# Side-chain changes in a minibinder against a DUF503 domain-containing protein

The target was a DUF503 domain-containing protein from Gammaproteobacteria.

Target sequence: MHIGILTMTFALPRCDSLKEKRQRMGGLHQRYGRHPAVAVCESGARDSLTTSEWTFVVTGPSVPEVESLRSEIEDRLQRGVDGRVTEAHREML

Starting binder sequence: SRKEKVFRRLFGFAAHAMGEDPEELAEEFSSAEELAEFMAEVFREIWREKGASEEEIESIVEIIREGAEEIEQ

The two are predicted to dock like this:
Amino acid sequence: MHIGILTMTFALPRCDSLKEKRQRMGGLHQRYGRHPAVAVCESGARDSLTTSEWTFVVTGPSVPEVESLRSEIEDRLQRGVDGRVTEAHREML
Amino acid sequence: SRKEKVFRRLFGFAAHAMGEDPEELAEEFSSAEELAEFMAEVFREIWREKGASEEEIESIVEIIREGAEEIEQ
């Protein structure tokens, strides 16, 4: 069993309310919150309208599988989130 | 150290998963061991809800506890 961490920071241009922020970012929890190998939460910038930080804790039977899943998550979110990824940071336990 | 930074990120995750502010919550614990047991309990519940086996859950919990021991040294 291996554990990896992926932290992503998003810029949300022209986001004018917390309601809009939740609409633009809410799909992350919906998509990954039920995934059997992924835990996800907003981990920072909760009171900012134009920034959001999200952390994913990923598990797997091998390091390559954890790395592959983290890469899949990052690629998908870079293309699918209504915002721009400004940072991505990875750690392996 | 790098291991301390990783452990702090896991604690931050656990606090946020419980709807708590990590800086405020950290003040409620007096040792790294207390923090590690809090984290282990949070991650146990998360993975149990996902349907993980008790063996998988024990592996996750042990990794968290080992990380805390390394920081105290």
């Amino acid at each position: 069993m291996h554990i990896g961490i992926l932290t992503m920071t998003f810029a949300l241009p022209r986001c004018d309310s917390l309601k809009e922020k939740r609409q633009r970012m809410g799909g992350l929890h919906q998509r990954y919150g039920r995934h059997p190998a992924v835990a996800v939460c907003e981990s920072g910038a909760r009171d900012s309208l134009t920034t959001s930080e999200w952390t994913f804790v990923v598990t797997g039977p091998s390091v390559p599988e954890v790395e592959s899943l983290r890469s899949e998550i990052e690629d998908r979110l870079q293309r699918g989130v209504d915002g721009r990824v400004t940072e991505a940071h990875r750690e392996m336990l | 150290s790098r291991k301390e930074k990783v452990f702090r990120r896991l604690f931050g995750f656990a606090a946020h998963a419980m709807g708590e502010d990590p800086e405020e919550l950290a003040e409620e614990f007096s040792s790294a061991e207390e923090l590690a047991e809090f984290m282990a309990e949070v991650f146990r519940e998360i993975w149990r809800e996902k349907g993980a086996s008790e063996e998988e859950i024990e592996s996750i919990v042990e990794i968290i506890r080992e990380g805390a021991e390394e920081i105290e040294q």

Nothing was measured in a laboratory: all structures and all effects on binding were computed.

## K to E at position 50

The first candidate reversed a charge in the binder's third helix. K50 had donated hydrogen bonds to the target's backbone at G33, H35 and V38, and rested against P36 and A39.

Predicted affinity was essentially unchanged, and the starting design remained the parent sequence. E50 gave up those contacts and formed a hydrogen bond with the target's H29. A carboxylate cannot donate to backbone carbonyls as lysine does, but the new partner may have made up for the loss.

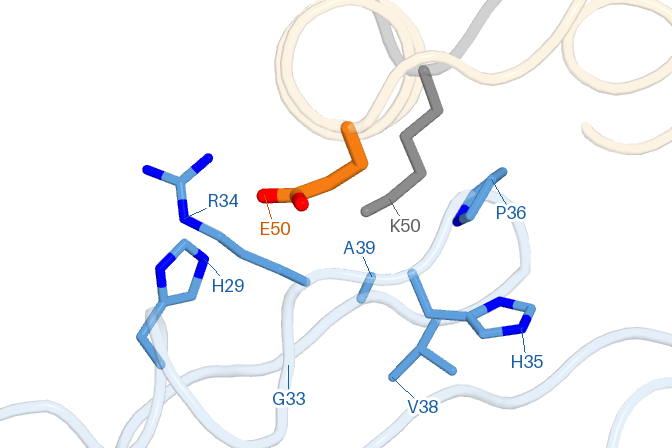
K to E at position 50 near the target's H29, G33, H35 and V38, with the old side chain gray, the new one orange and target residues blue. These views use one predicted model apiece and draw its polar contacts as dashes; the text follows the consensus of the predictions, so the two can differ.

## L to Y at position 10

L10, in the binder's first helix, lay against the target's hydrophobic strand residues I5 and V57 and its terminal L93.

With tyrosine there, computed binding went down sharply. Y10 retained only the L93 contact. A rigid ring with a polar tip probably fitted this aliphatic surface less well than a branched leucine.

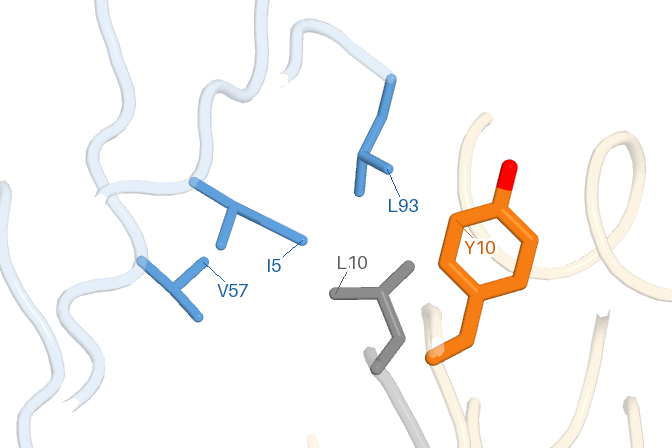
L to Y at position 10, with the target's I5, V57 and L93.

## H to N at position 16

Farther along the first helix, H16 leaned on the target's S43 and hydrogen-bonded to its backbone.

The asparagine candidate was about as good a predicted binder as the parent sequence, which was retained. N16 only grazed the target's C41, E42, S43 and R46, suggesting that the histidine's hydrogen bond had contributed little.

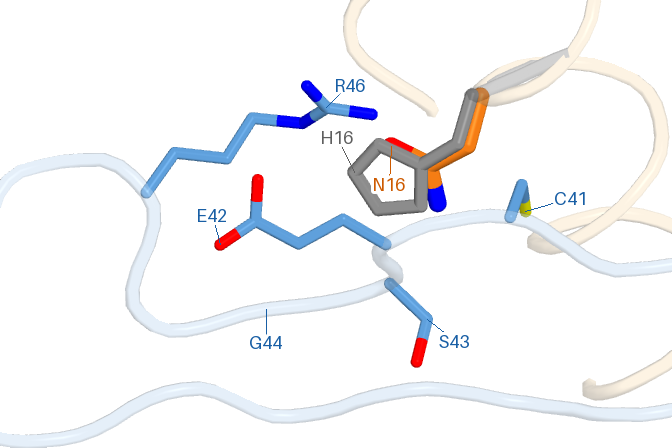
H to N at position 16, with target residues C41 to G44 and R46.

## R to G at position 9

R9, also in the first helix, made only glancing contact with the target's T7 and H89.

Predicted affinity fell when it became glycine. G9 just brushed the target's I5; elsewhere, the binder's V6 left the target's E91 and K5 formed a salt bridge with it. So little direct contact was at stake that glycine's tendency to destabilize a helix is a plausible cause.

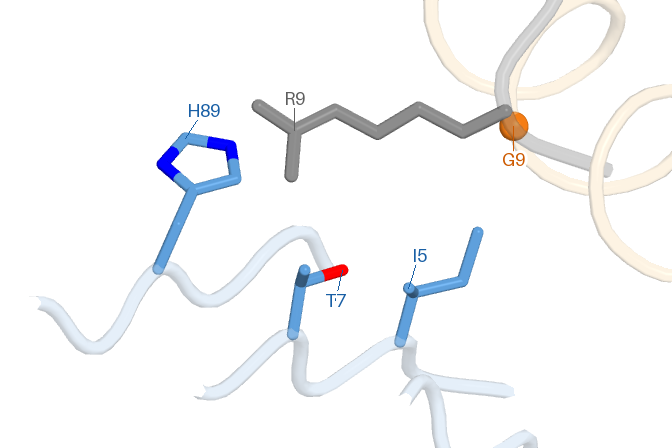
R to G at position 9, with the target's I5, T7 and H89.

## W to F at position 47

W47, in the binder's third helix, covered the target's A39, V57 and T59 and formed a hydrogen bond with T59.

The phenylalanine candidate was a better predicted binder and became the parent sequence. F47 lay along the target's P36, A37, V38 and A39, where a loop runs into a strand. The binder's K5 also gained a salt bridge with the target's E91, and R9 reached L93. The smaller ring may have matched this largely nonpolar stretch well enough to outweigh the lost hydrogen bond.

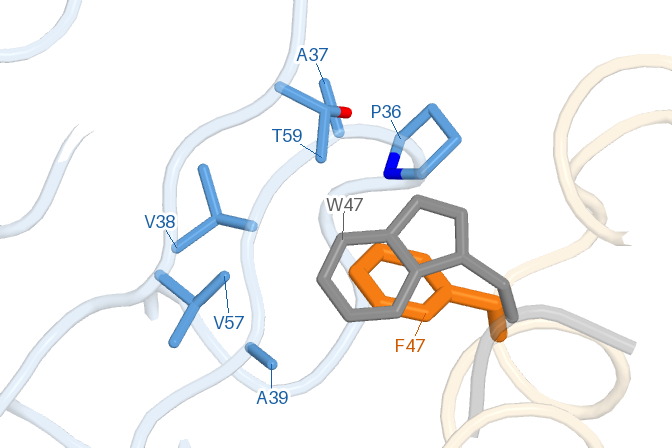
W to F at position 47, with target residues P36 to A39, V57 and T59.

## H to R at position 16

In the new parent sequence, the binder's H16 touched the target's S43, and its backbone hydrogen-bonded to R46.

Arginine made this candidate a poorer predicted binder. R16 still touched S43 and bonded to its backbone, but the bond to R46 disappeared, as did the binder's K5 salt bridge. Since neutral asparagine had been tolerated, a long, positive side chain near the target's own R46 may have been the problem.

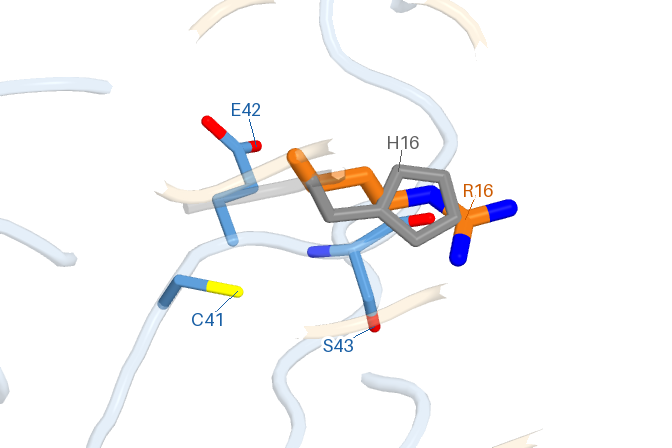
H to R at position 16, with the target's C41, E42 and S43.

## F to Y at position 13

This change added a hydroxyl to F13, a first-helix residue that sat on the target's strands against A39, V40, C41, T55 and V57.

Predicted affinity fell steeply. Y13 kept all those neighbours and even hydrogen-bonded to the backbone of V40, so its contacts alone did not explain the result. Burying a hydroxyl may have cost more than the bond returned, and the binder's K5 also lost its salt bridge.

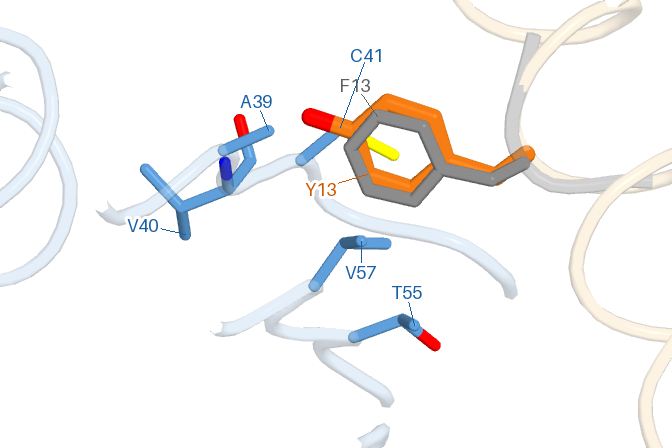
F to Y at position 13, with target residues A39 to C41, T55 and V57.

## V to Y at position 6

Early in the binder's first helix, V6 touched the target's last residue, L93.

Computed binding went down with tyrosine. Y6 spread over the target's E91, M92 and L93 and hydrogen-bonded to the backbone of M92. However, the binder's R9 no longer rested on L93, nor A17 on C41, suggesting that the bulky ring disturbed the seating of the helix.

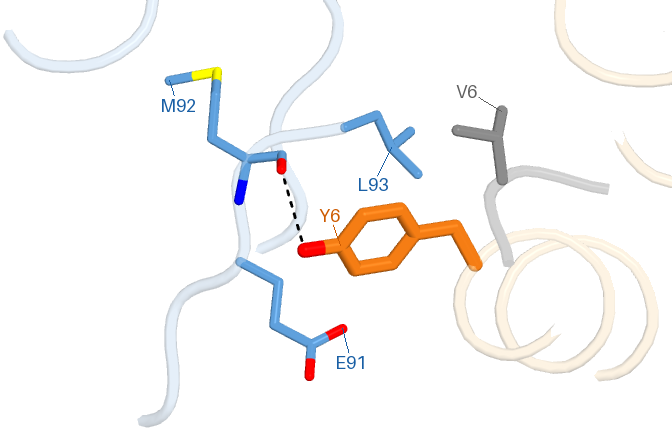
V to Y at position 6, with the target's E91, M92 and L93.

## V to T at position 6

The next candidate kept the branched shape of the binder's V6, beside the target's L93, but exchanged a methyl group for a hydroxyl.

Predicted affinity rose, and T6 joined F47 in the parent sequence. T6 touched L93 just as valine had, so the contacts offered no explanation. A compact, more polar residue may suit a site near the target's charged chain end.

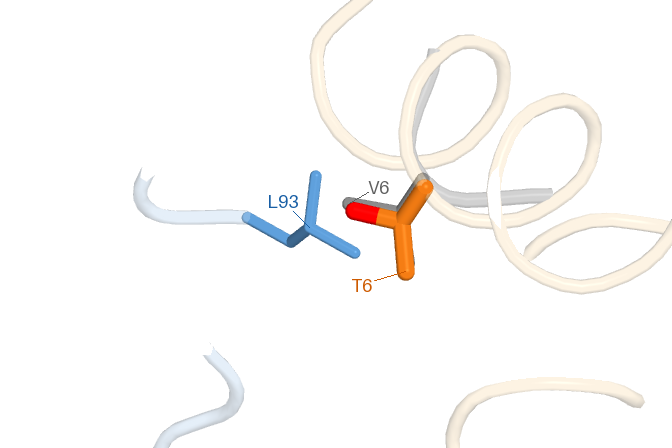
V to T at position 6, with the target's L93.

## S to E at position 59

S59, in the binder's fourth helix, lay against the target's first residue, M1.

Glutamate produced a much poorer predicted binder. E59 still touched M1, but in the binder's first helix R2 lost a hydrogen bond to the backbone of the target's L93, and R9 and A17 lost contacts. A larger, charged group beside the methionine may have nudged the binder, though the local contacts showed no clear cause.

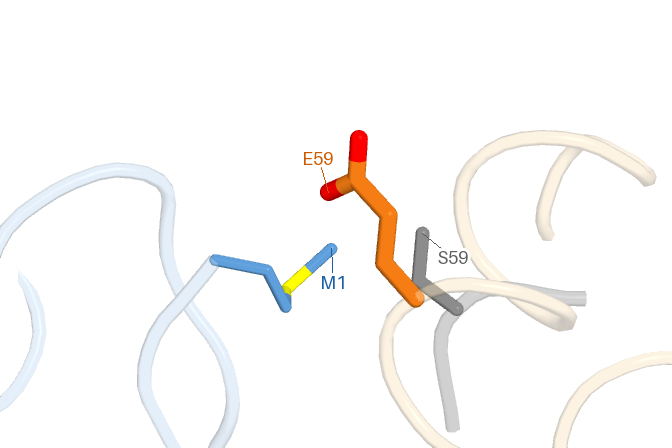
S to E at position 59, with the target's M1.

## E to F at position 56

One turn earlier in the fourth helix, E56 also touched the target's M1.

Computed binding held roughly level with phenylalanine, and the change was not carried forward. F56 contacted both M1 and the target's T59. This position appeared to be peripheral, accepting either a charge or a ring.

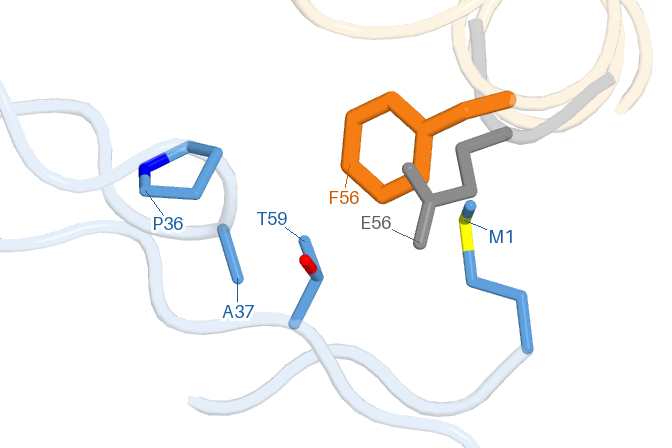
E to F at position 56, with the target's M1, P36, A37 and T59.

## L to W at position 10

By this stage the binder's L10 nestled among the target's I3, V57 and L93.

Tryptophan brought a large fall in predicted affinity. W10 touched I3, I5 and L93 but, like tyrosine, lost V57. The binder's R2, R9 and A17 lost contacts too. The site probably lacked room for a large, flat ring.

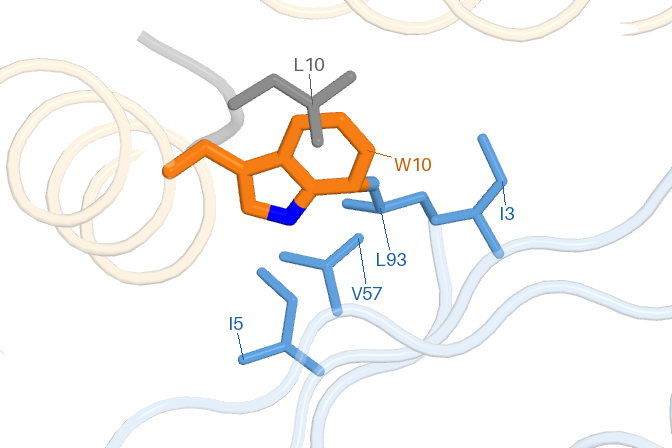
L to W at position 10, with the target's I3, I5, V57 and L93.

## K to L at position 50

The binder's K50 now hydrogen-bonded to the target's backbone at Y32, G33 and V38, and lay against G33, H35 and V38.

With leucine, computed binding went far down. The binder shifted on the target, and L50 settled against A37, V38 and T59 without hydrogen bonds. Given that glutamate had been tolerated, the requirement seemed to be a polar tip able to anchor this helix, more than a positive charge.

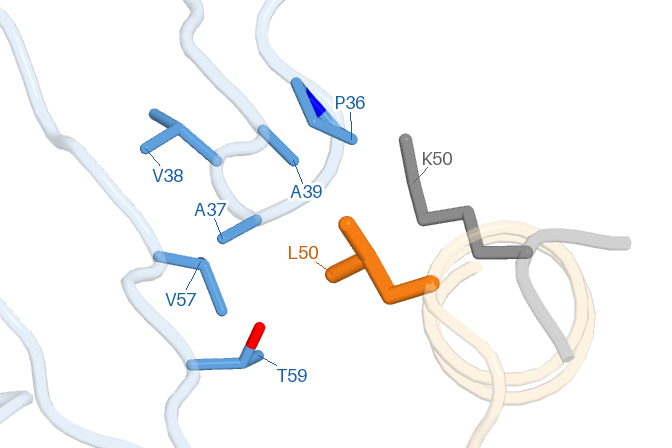
K to L at position 50, with the old binder laid onto the new pose beside target residues P36 to A39, V57 and T59.

## F to A at position 43

F43, in the binder's third helix, only skimmed the target's V57.

The alanine candidate was a far poorer predicted binder. A43 had no consistent contact with the target, and the binder's R2, R9 and A17 lost contacts. The effect was out of proportion to the ring's direct role, so F43 may have supported the binder's own core or its interface side chains.

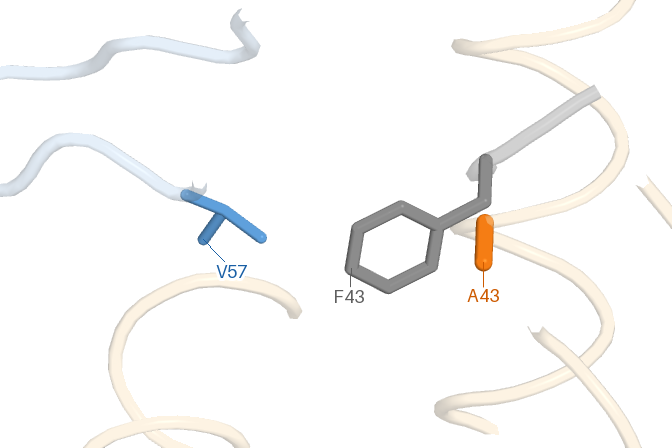
F to A at position 43, with the target's V57.

## L to A at position 10

This change shortened the binder's L10, which touched the target's I3, V57 and L93.

Predicted affinity fell, though less severely than with the aromatic residues. A10 reached only L93, while the binder's F43 and F47 came into contact with V57. Leaving a gap in this hydrophobic patch was apparently less disruptive than overfilling it.

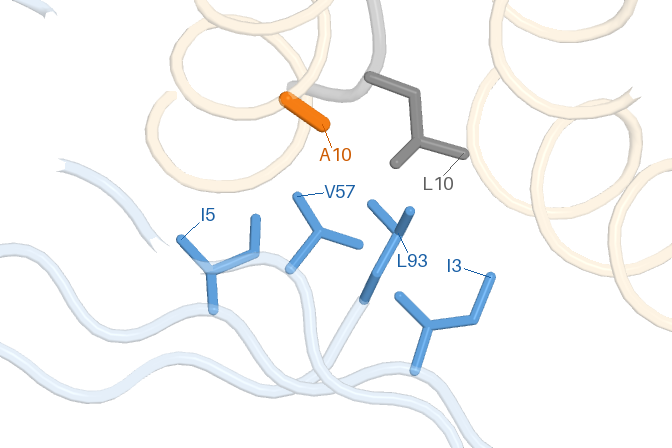
L to A at position 10, with the target's I3, I5, V57 and L93.

## I to M at position 60

In the binder's fourth helix, I60 rested on the target's M1.

Methionine sent computed binding down. M60 contacted the target's I3 instead, and the binder's R2, R9 and L10 lost contacts with L93. The flexible, unbranched chain may have held the target's neighbouring chain ends less securely.

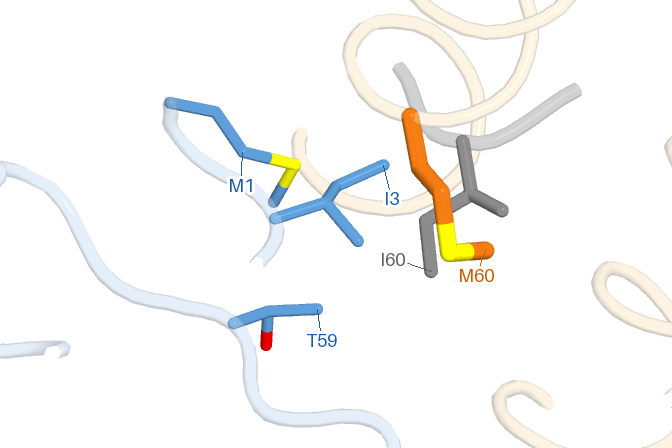
I to M at position 60, with the target's M1, I3 and T59.

## I to V at position 63

I63, a turn farther along the fourth helix, met the target's I3.

Valine gave a poorer predicted binder. V63 kept the same partner, so the pattern of contacts did not account for the difference. With one less carbon, it may have filled the space less snugly.

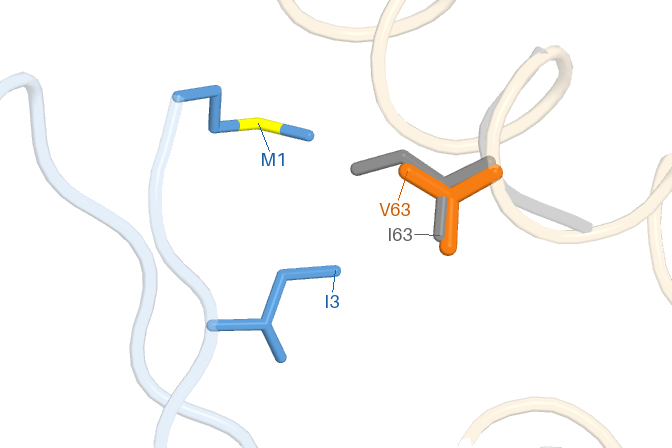
I to V at position 63, with the target's M1 and I3.

## F to N at position 13

Here a small amide replaced the binder's F13 ring, which covered the target's A39, V40, C41, T55 and V57.

Predicted affinity fell drastically, and the binder could not be placed on the target with confidence, so no new contacts could be assigned. Together with the tyrosine result, this suggested that the site needed a sizeable side chain free of polar groups.

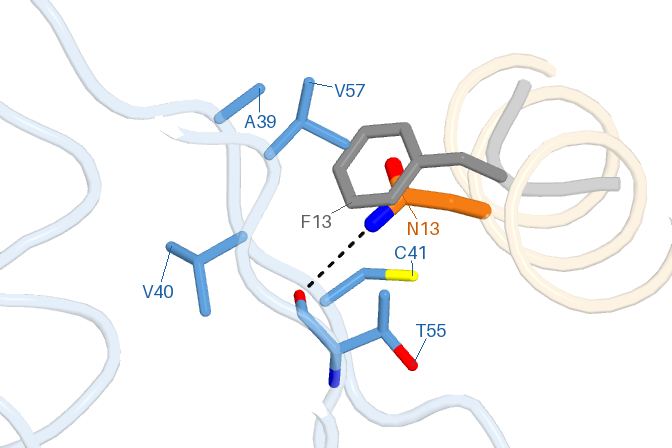
F to N at position 13, with target residues A39 to C41, T55 and V57.

## The resulting design

The best design carried W to F at position 47 and V to T at position 6. It was a far better predicted binder than the starting design, with a confidently modelled interface.

Final binder sequence: SRKEKTFRRLFGFAAHAMGEDPEELAEEFSSAEELAEFMAEVFREIFREKGASEEEIESIVEIIREGAEEIEQ

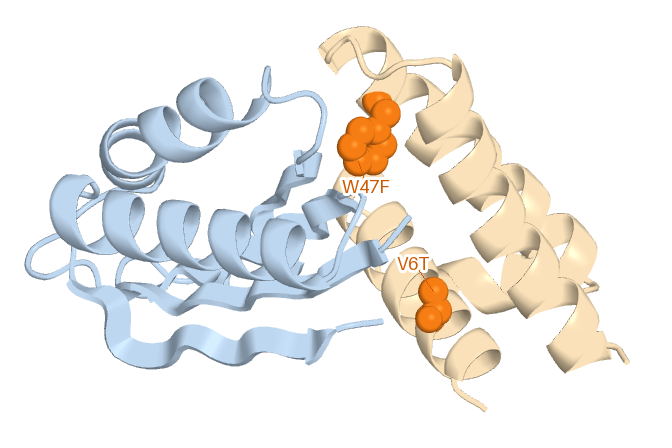
The final complex, with the target pale blue, the binder pale orange and the side chains that differ from the start as orange spheres.

## What the target wanted from a binder

The predictions favored closely fitted nonpolar side chains across the target's strands: the binder's F13 over A39 to C41, T55 and V57, its L10 among I3, V57 and L93, and its F47 along P36 to A39. Isoleucines at binder positions 60 and 63 suited the target's M1 and I3, and F43 mattered despite scant direct contact.

Around this centre, the predictions favored a long, polar residue at binder position 50, facing the target's Y32 to V38 stretch. Near the target's E91 and L93 they favored compact T6, with K5 and R9 supplying salt bridges to E91. Binder position 16 tolerated asparagine, and position 56 tolerated phenylalanine.

The choices to avoid, by these predictions, were polar groups at binder position 13, large rings at 6 and 10, glycine at 9, arginine at 16, leucine at 50, glutamate at 59, methionine at 60, and smaller side chains at 10, 43 and 63. An extra hydrogen bond did not by itself raise predicted affinity; size and fit appeared to matter more.